Design review of an antibody Fv against a Microbacteriaceae N-acetyltransferase

The target is an N-acetyltransferase from Microbacteriaceae: MNDITHEPDAHRYVLRRGGELVSALEYRDQGAGTVMHHTVTVPKFRGHGFAGELVEFAVNDVEARGAGPIIPSCWYVADWFARHPERRALLSRG

The starting Fv, numbered sequentially along each chain, is: VH: QVQLVQSGAEVKKPGASVKVSCKAFGYTFTSHDIHWVRQAPGQGLEWVGWIEPDYGITNYAQKFQGRVTMTRDTSISTAYMELSRLRSDDTAVYYCARLNEREWSLDIWGQGTMVTVSS VL: DIQMTQSPSSVSASVGDRVTIACRASESEFDMLNWYQQRPGKAPQLLIYANDKLHSGVPSRFSGSGSGTDFTLTINSLQPEDFATYYCQQIFFSTSTFGGGTKLEIK

In silico complex, binder last:
């Protein structure tokens, strides 16, 4: 039902539901890491865990692409890592 | 009090550059993007770009690409917009505004800086 | 390449009137539209975010409605301080777009 895609030319990960845009995570490549600096969810879709699904997908994709470390500039991503301490190694590879 | 205070009016000749400052008060400067928006006399609002001040990430409207540079100095909570190779149609009031990420809106605006480009 | 079209470009009304201002997006992406008020000689101020949410401190005579591509700002019981130009806006990651504005003049 949920469709999450990486749009690399737009520097974002996007969650769509039935074709409707639900949530997006924006990043920039900065030196030797990926700065995740915006996470936005359309208000009517808030409170359903969609942003968390999106962050998890983006984190997994950055890891798979070897584009780490992840720099959680956005409060939502930072909070996500606080709640997933088993993924903390992705915040530093140096 | 949360506010943005901008530098004073500037008069420039065509071909010059201008650098406008925007100082933040009453909130954590590095936690919010700063957008720049201009308004020519008698005209509407035109988006110029934004800067994310923690890491200095920028994004500029295509119209200004190559002429605008947005920077910041986090030690004094100040954002800057520099526009080069000025021409008469760059005459405008330049505003800075803070992005509220929860609202996805520009919730706090500076008072504006008039930039006049004339020969 | 999303364009925001506002109508009307100007409107005259009397104190106490109800005024509506329309904003149309050329396509729908994020369904989150903002409205701003700009009084003469002043910076814009946020009125409405996310289509219909009042910003803190905004009087309840202001309301927003709409979704997708068609949005409306309504001012019920117009007051003298409501003389201003009103702008709609959507913020996208790659760009941000304002409508052309609607100037409200009181008779």
């Amino acid at each position: 039902m949920n469709d999450i895609t990486h749009e690399p030319d737009a520097h974002r990960y996007v969650l769509r539901r039935g074709g409707e845009l639900v949530s997006a995570l924006e990043y920039r490549d900065q030196g030797a890491g990926t700065v995740m600096h915006h996470t936005v969810t359309v208000p009517k879709f808030r409170g359903h865990g969609f942003a968390g699904e999106l962050v998890e997908f983006a984190v997994n994709d950055v890891e798979a692409r070897g584009a780490g470390p992840i720099i959680p500039s956005c409060w939502y991503v930072a909070d996500w890592f606080a709640r997933h301490p088993e993924r903390r190694a992705l915040l530093s590879r140096g | 009090q949360v506010q943005l205070v901008q530098s004073g009016a500037e008069v420039k000749k065509p071909g010059a550059s201008v650098k406008v400052s925007c100082k933040a008060f009453g909130y954590t400067f590095t936690s919010h993007d700063i957008h720049w928006v201009r308004q020519a006399p008698g005209q509407g609002l035109e988006w110029v770009g934004w800067i994310e001040p923690d890491y200095g990430i920028t994004n500029y409207a295509q119209k200004f690409q190559g002429r605008v540079t947005m920077t910041r100095d986090t030690s004094i909570s100040t954002a800057y917009m520099e526009l080069s190779r000025l021409r008469s149609d760059d005459t405008a009031v330049y505003y800075c505004a803070r992005l509220n990420e929860r609202e996805w809106s520009l919730d706090i605006w500076g008072q504006g800086t008039m930039v006049t480009v004339s020969s | 390449d999303i364009q925001m079209t506002q109508s009307p470009s100007s409107v005259s009304a009397s104190v106490g009137d109800r005024v509506t201002i329309a904003c149309r997006a050329s396509e729908s992406e994020f369904d989150m539209l903002n409205w701003y008020q700009q009084r003469p000689g002043k910076a814009p101020q946020l009125l409405i975010y996310a289509n219909d949410k009042l910003h803190s401190g905004v009087p309840s005579r202001f309301s927003g409605s709409g979704s997708g591509t068609d949005f409306t700002l309504t001012i019920n019981s117009l007051q003298p301080e409501d003389f201003a130009t009103y702008y709609c806006q959507q913020i996208f990651f790659s760009t941000s777009t304002f409508g052309g504005g609607t100037k409200l003049e009181i008779k």

Nothing here has been measured; every structure and outcome is a prediction.

The first variant is VH N59W/VL A50M. VH Asn59 grazes target Arg28, and VL Ala50 rests against target Pro43. Predicted affinity is severely compromised, and the starting Fv remains the parent sequence. VH Trp59 packs against Arg28 and VL Met50 stays on Pro43, but VH Ile57 loses target His37. Added bulk may shift the fit, though neither edit can be blamed alone.

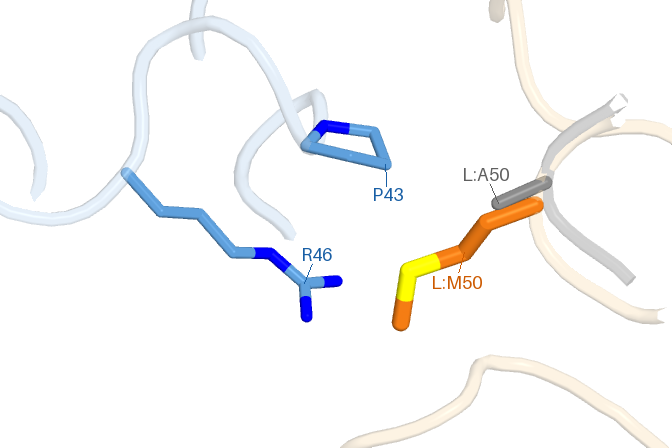
VL A50M, with the old side chain in gray, the new one in orange, and target Pro43 and Arg46 in blue. These views use one predicted model apiece and draw its polar contacts as dashes; the text goes by what most predictions agree on, which may be fewer bonds.

VL D31F replaces a CDR-L1 aspartate that brushes target Val42. The change is predicted to hurt binding badly and is dropped. The variant has no reliable pose, so contacts cannot explain the loss.

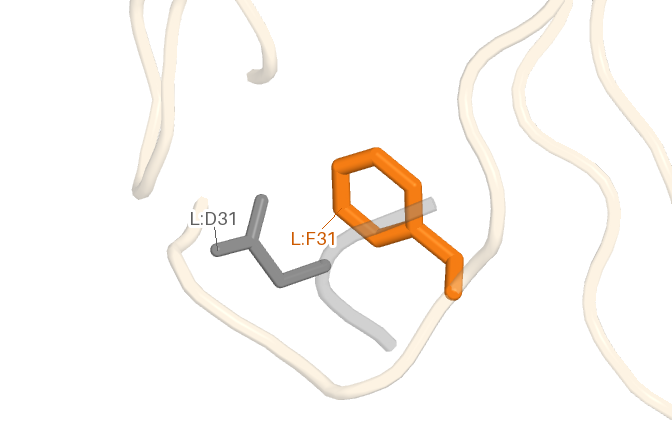
VL D31F laid onto the parent sequence's pose, with no target residue near enough to draw.

VL F30M alters the neighboring phenylalanine, which covers target Leu21, Ala24, Val40 and Val42. Computation leaves binding about unchanged, and the parent sequence stands. Methionine keeps only Val40, while VL Asp31 comes near the like-charged target Glu20. A flexible nonpolar side chain may be enough for this hydrophobic patch.

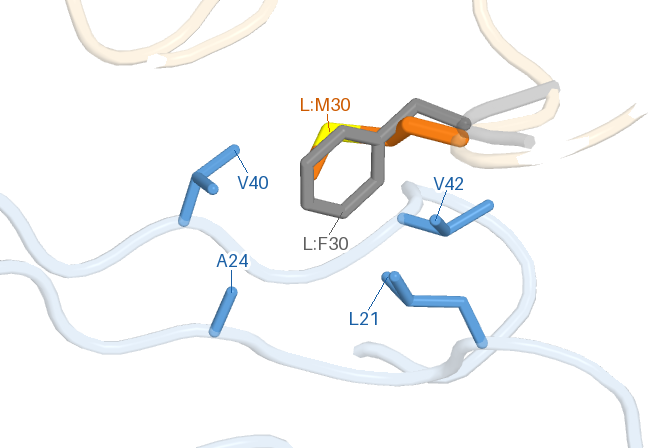
VL F30M with target Leu21, Ala24, Val40 and Val42.

VH I57D/E101S edits two loops. Ile57 in CDR-H2 lies against target Arg28, Val35 and His37, while Glu101 in CDR-H3 skims target His37, His38 and Trp75. The predicted call is greatly reduced binding, and neither edit is kept. No dependable pose emerges. A carboxylate beside target Val35 could be costly, but its effect cannot be separated from the serine's.

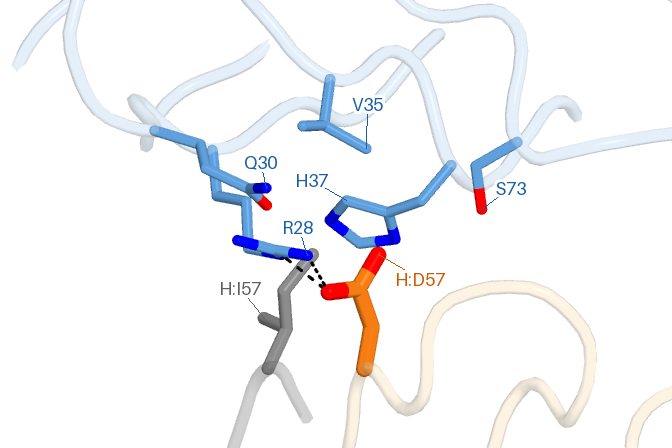
VH I57D with target Arg28, Gln30, Val35, His37 and Ser73.

VH W50T removes a CDR-H2 indole that sits against target His37 and His38. Given this edit, the Fv will likely bind much as before, so tryptophan stays. Threonine makes no lasting target contact, but VH Asn59 gains a hydrogen bond to target Arg28, which may offset the lost packing. VL Asp31 again approaches target Glu20.

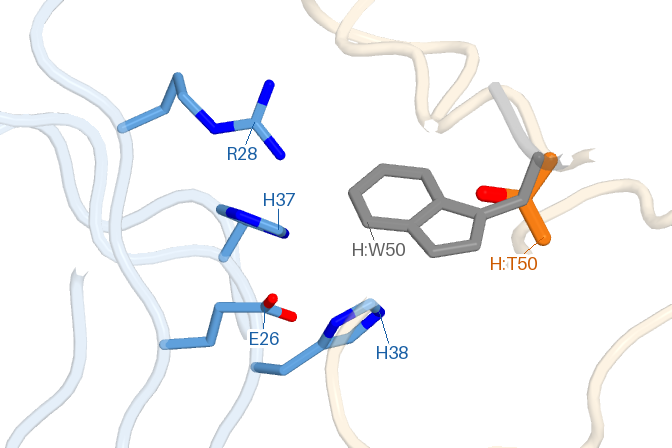
VH W50T with target Glu26, Arg28, His37 and His38.

VH E52S shortens a CDR-H2 glutamate that hydrogen-bonds to target Ser73. Predicted affinity is improved, and this variant becomes the parent sequence. VH Ser52 only grazes Ser73, and VH Asp54 takes over the hydrogen bond. A small neutral residue plausibly relieves the crowding of acidic groups while letting its neighbor hold the target loop.

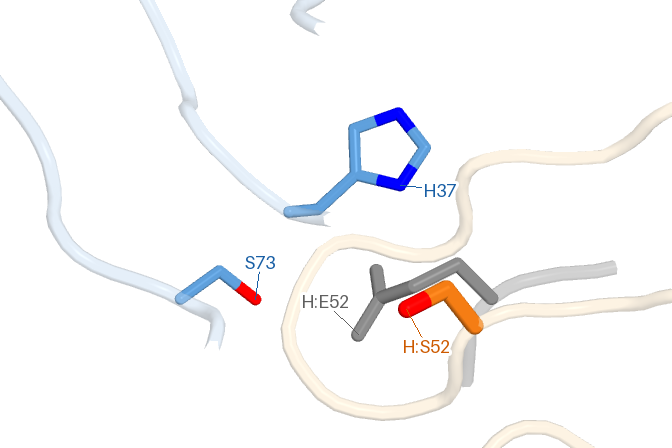
VH E52S with target His37 and Ser73.

VH D33Y/I57Q changes the CDR-H1 aspartate that hydrogen-bonds to target His38, along with the isoleucine lying on target Arg28, Val35 and His37. The pair is predicted to hurt binding severely and is discarded. The pose is too uncertain to read. Crowding at His38 and weaker nonpolar packing at Val35 are both possible causes.

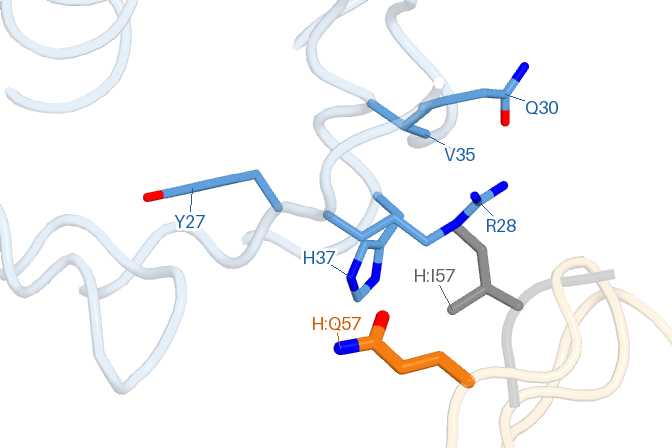
VH I57Q with target Tyr27, Arg28, Gln30, Val35 and His37.

VH W50L returns to the tryptophan against target His37 and His38. The computed effect is weaker binding, so the parent sequence is retained. Leucine holds no stable contact, while VH Glu101 now packs against His38 and hydrogen-bonds to it. Losing the indole cannot be the whole reason, since threonine was tolerated. The bond from VH Asn59 gained with threonine does not appear here, which may matter, but the parent sequences also differ.

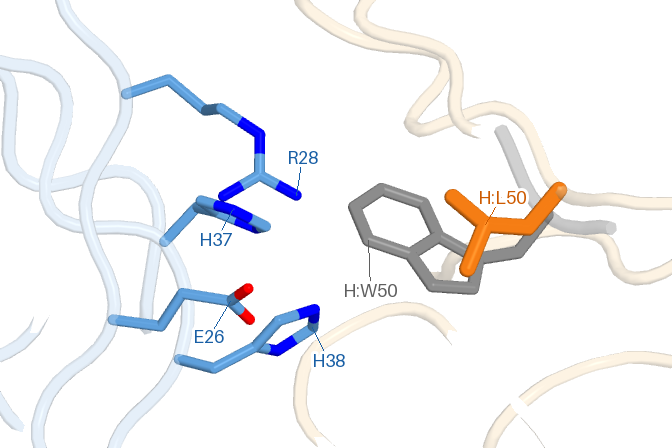
VH W50L with target Glu26, Arg28, His37 and His38.

VH T58I/E101Q alters two lightly engaged residues: Thr58 in CDR-H2 brushes target Arg28, and Glu101 brushes target His37 and His38. The prediction is enhanced binding, and both edits enter the parent sequence. Direct contacts remain faint, with VH Gln101 also reaching target Cys74 and Trp75. Elsewhere, VL Glu29 switches its salt bridge from target Arg12 to Arg16, VL Phe30 gains packing against target Val42, and VL Ser94 gains a hydrogen bond to target Glu26. VL Phe93 loses target Leu25 and His38. The gain may reflect a resettling of the whole Fv, and neither edit can take the credit alone.

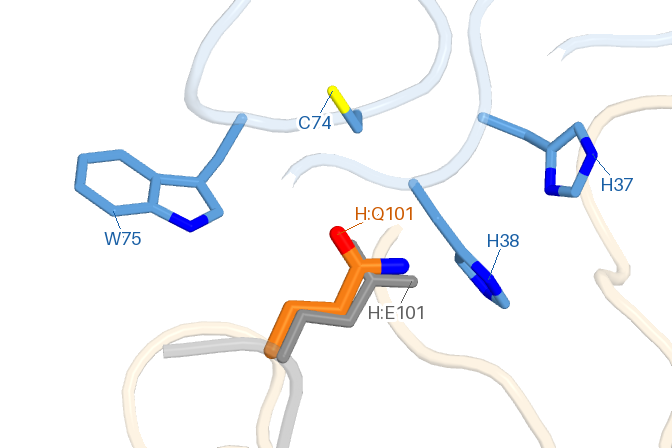
VH E101Q with target His37, His38, Cys74 and Trp75.

VH I57L moves the branch point of the side chain on target Arg28, Val35 and His37. With this edit the Fv is expected to bind about equally well, and isoleucine stays. Leucine trades Val35 for target Gln30 and keeps the other contacts, suggesting that these strands accept either aliphatic shape.

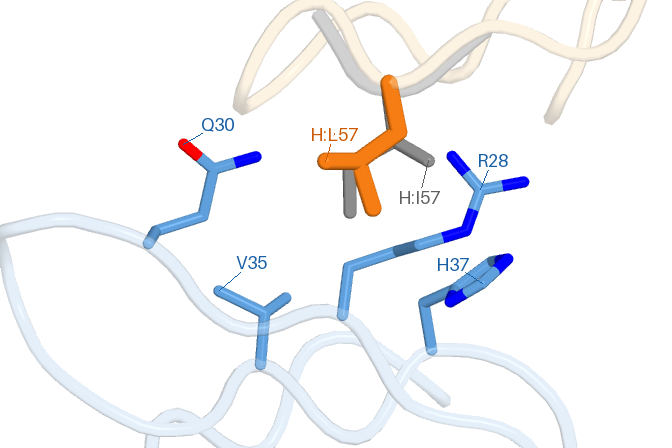
VH I57L with target Arg28, Gln30, Val35 and His37.

VL F93W enlarges the CDR-L3 ring that meets target Arg12, Leu21 and Ala24. Predicted affinity is essentially unaltered, and the edit is not carried forward. Tryptophan adds target Val14, but VL Phe30 loses target Val42, so gain and loss may cancel.

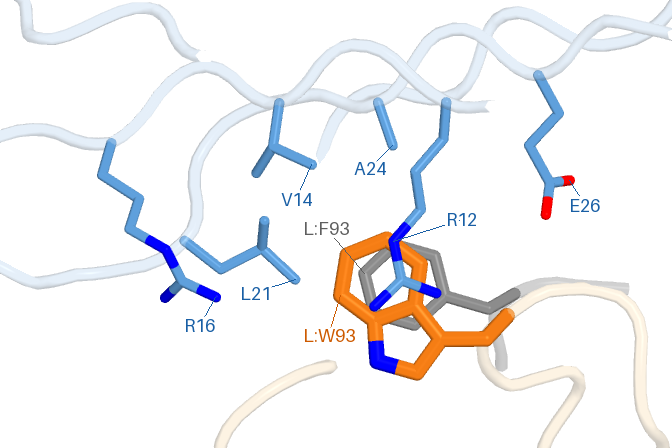
VL F93W with target Arg12, Val14, Arg16, Leu21, Ala24 and Glu26.

VH D33E/VL I91F lengthens the aspartate bonded to target His38 and replaces a CDR-L3 isoleucine with no persistent target contact. The change is about neutral for predicted binding, and the parent sequence stands. VH Glu33 keeps the hydrogen bond and also packs against His38, while VL Phe91 remains unengaged. VH Tyr55 gains contact with target Ser73, and VL Ser94 a backbone hydrogen bond to target Glu26. Keeping the carboxylate probably preserves what His38 needs.

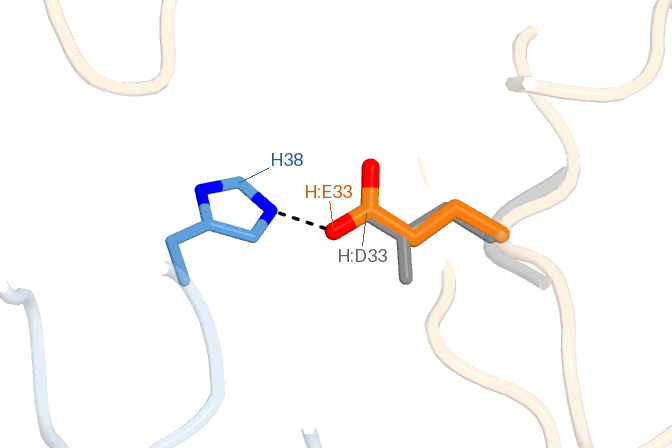
VH D33E with target His38.

VH L99Y puts an aromatic ring in place of a CDR-H3 leucine that just reaches target His38. Modelled binding weakens, and the edit is dropped. Tyrosine engages His38 just as lightly. VH Gln101 packs against target Trp75 and bonds to its backbone, while VH Trp104 bonds to the backbone of target Thr39 but leaves His38. The larger ring may rearrange the loop, costing more than the new bonds return.

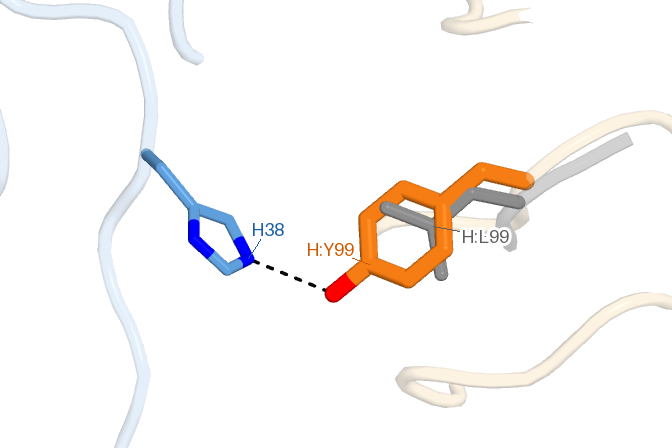
VH L99Y with target His38.

VH N59F revisits the CDR-H2 asparagine at the edge of target Arg28. The predicted call is no appreciable effect on binding, so asparagine stays. Phenylalanine also only skims Arg28. A ring is apparently tolerated here, though that does not settle whether the larger tryptophan or VL Met50 harmed the first variant.

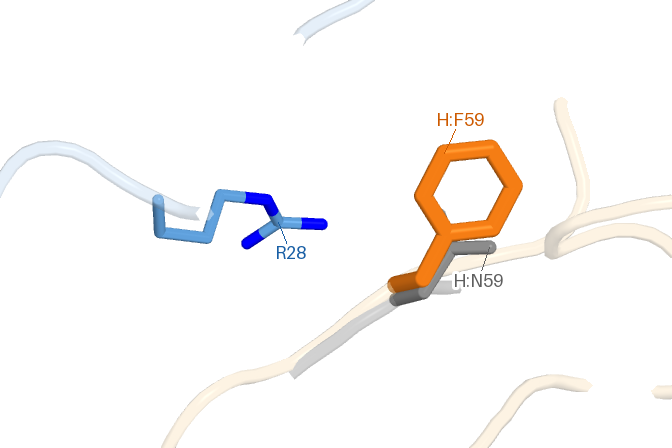
VH N59F with target Arg28.

VH R102Y/VL F93D replaces the CDR-H3 arginine lying against target Trp75 and the phenylalanine on target Arg12, Leu21 and Ala24. Given both, the Fv will likely bind far worse, and neither is kept. No trustworthy pose results. A charge on the nonpolar patch or the loss of arginine against the indole could each contribute.

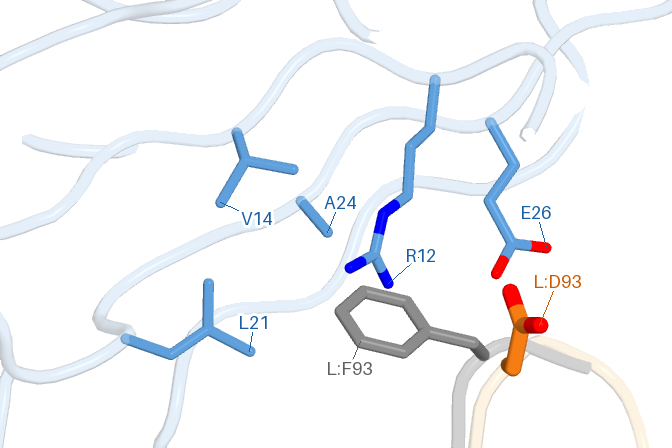
VL F93D with target Arg12, Val14, Leu21, Ala24 and Glu26.

VH L99I swaps the leucine grazing target His38 for its isomer. Computed affinity is about unaltered, and leucine stays. Isoleucine has no steady hold on the target, while VH Gln101 gains a backbone hydrogen bond to target Trp75. Together with the tyrosine result, this suggests that size matters more here than direct contact.

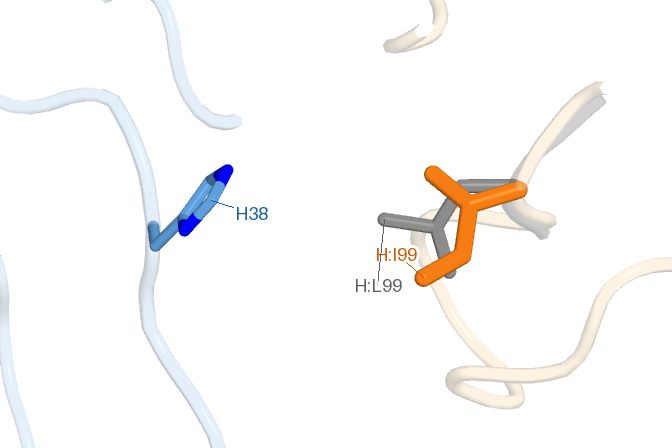
VH L99I with target His38.

VL F92I removes a CDR-L3 ring that lightly meets target Leu21. The change is predicted to be roughly neutral and is not adopted. Isoleucine makes no lasting contact, so the ring's light touch probably contributes little.

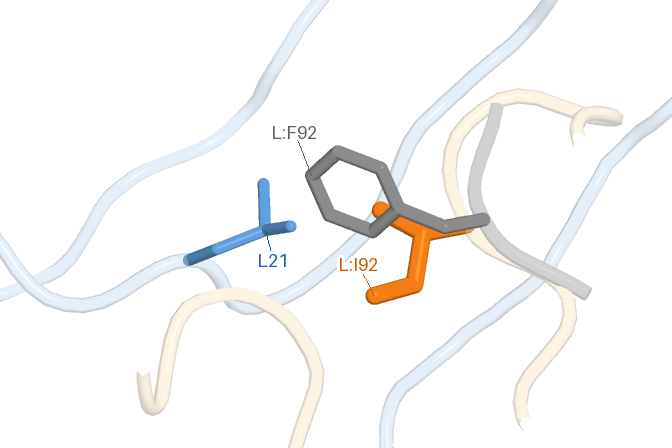
VL F92I with target Leu21.

VH D33F/VL E29Y turns two acids into aromatics. VH Asp33 hydrogen-bonds to target His38, while VL Glu29 in CDR-L1 pairs with target Arg16 and rests on Leu21. Computation predicts much weaker binding, and the parent sequence stands. VH Phe33 packs against target His37 and His38, and VL Tyr29 bonds to target Arg12 while keeping Leu21. VH Tyr55 gains target Ser73, and VH Arg102 a backbone bond to target Arg46. However, VH Ile57 loses target His37, VL Phe30 loses target Val42, and VL Ser94 loses its bond to target Glu26. The new contacts seem a poor exchange for the acids' polar pairings, though each edit's share is unknown.

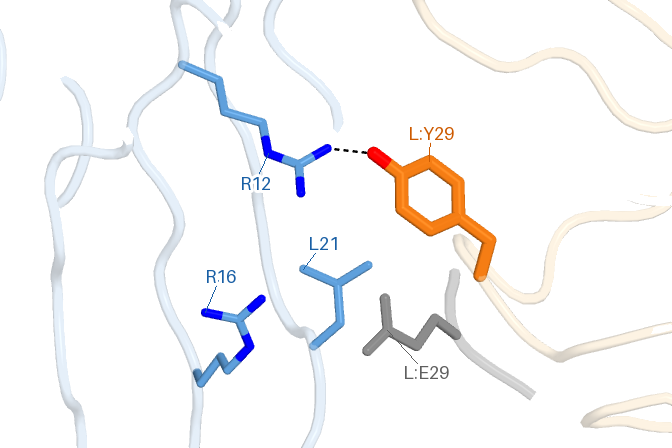
VL E29Y with target Arg12, Arg16 and Leu21.

The best design carries VH E52S/T58I/E101Q and is predicted to bind far better than the start, with a confidently modelled interface: VH: QVQLVQSGAEVKKPGASVKVSCKAFGYTFTSHDIHWVRQAPGQGLEWVGWISPDYGIINYAQKFQGRVTMTRDTSISTAYMELSRLRSDDTAVYYCARLNQREWSLDIWGQGTMVTVSS VL: DIQMTQSPSSVSASVGDRVTIACRASESEFDMLNWYQQRPGKAPQLLIYANDKLHSGVPSRFSGSGSGTDFTLTINSLQPEDFATYYCQQIFFSTSTFGGGTKLEIK

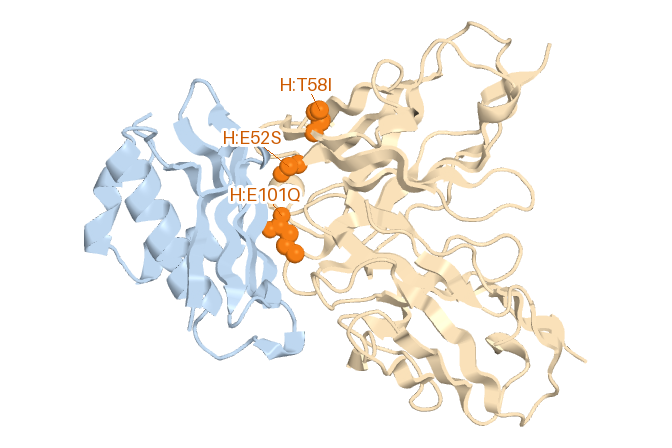
The final complex, with the target pale blue, the binder pale orange, and side chains that differ from the start as orange spheres.

For this target, the predictions favor nonpolar packing held in place by specific polar pairs. Around target His37 and His38, that means a carboxylate at VH 33, with VH Trp50 and Trp104 alongside, although threonine was tolerated at VH 50. VH Tyr55 and an aliphatic residue at VH 57 cover the strands around target Val35, and VH Arg102 lies on target Trp75. VL Phe30, Met32, Ala50 and an aromatic at VL 93 cover target Leu21, Ala24, Val40, Val42 and Pro43. VL Glu29 pairs with target Arg16, and VL Ser94 with target Glu26 and His38.

The predicted gains come from side chains that end up touching the target only lightly: serine at VH 52, which leaves target Ser73 to VH Asp54, and VH Ile58 together with Gln101. Extra packing alone brings no predicted benefit. The predictions disfavor phenylalanine at VL 31, leucine at VH 50 and tyrosine at VH 99. On the weaker evidence of paired edits, they also argue against aromatics at VH 33, polar residues at VH 57, and the combinations VH N59W/VL A50M and VH R102Y/VL F93D.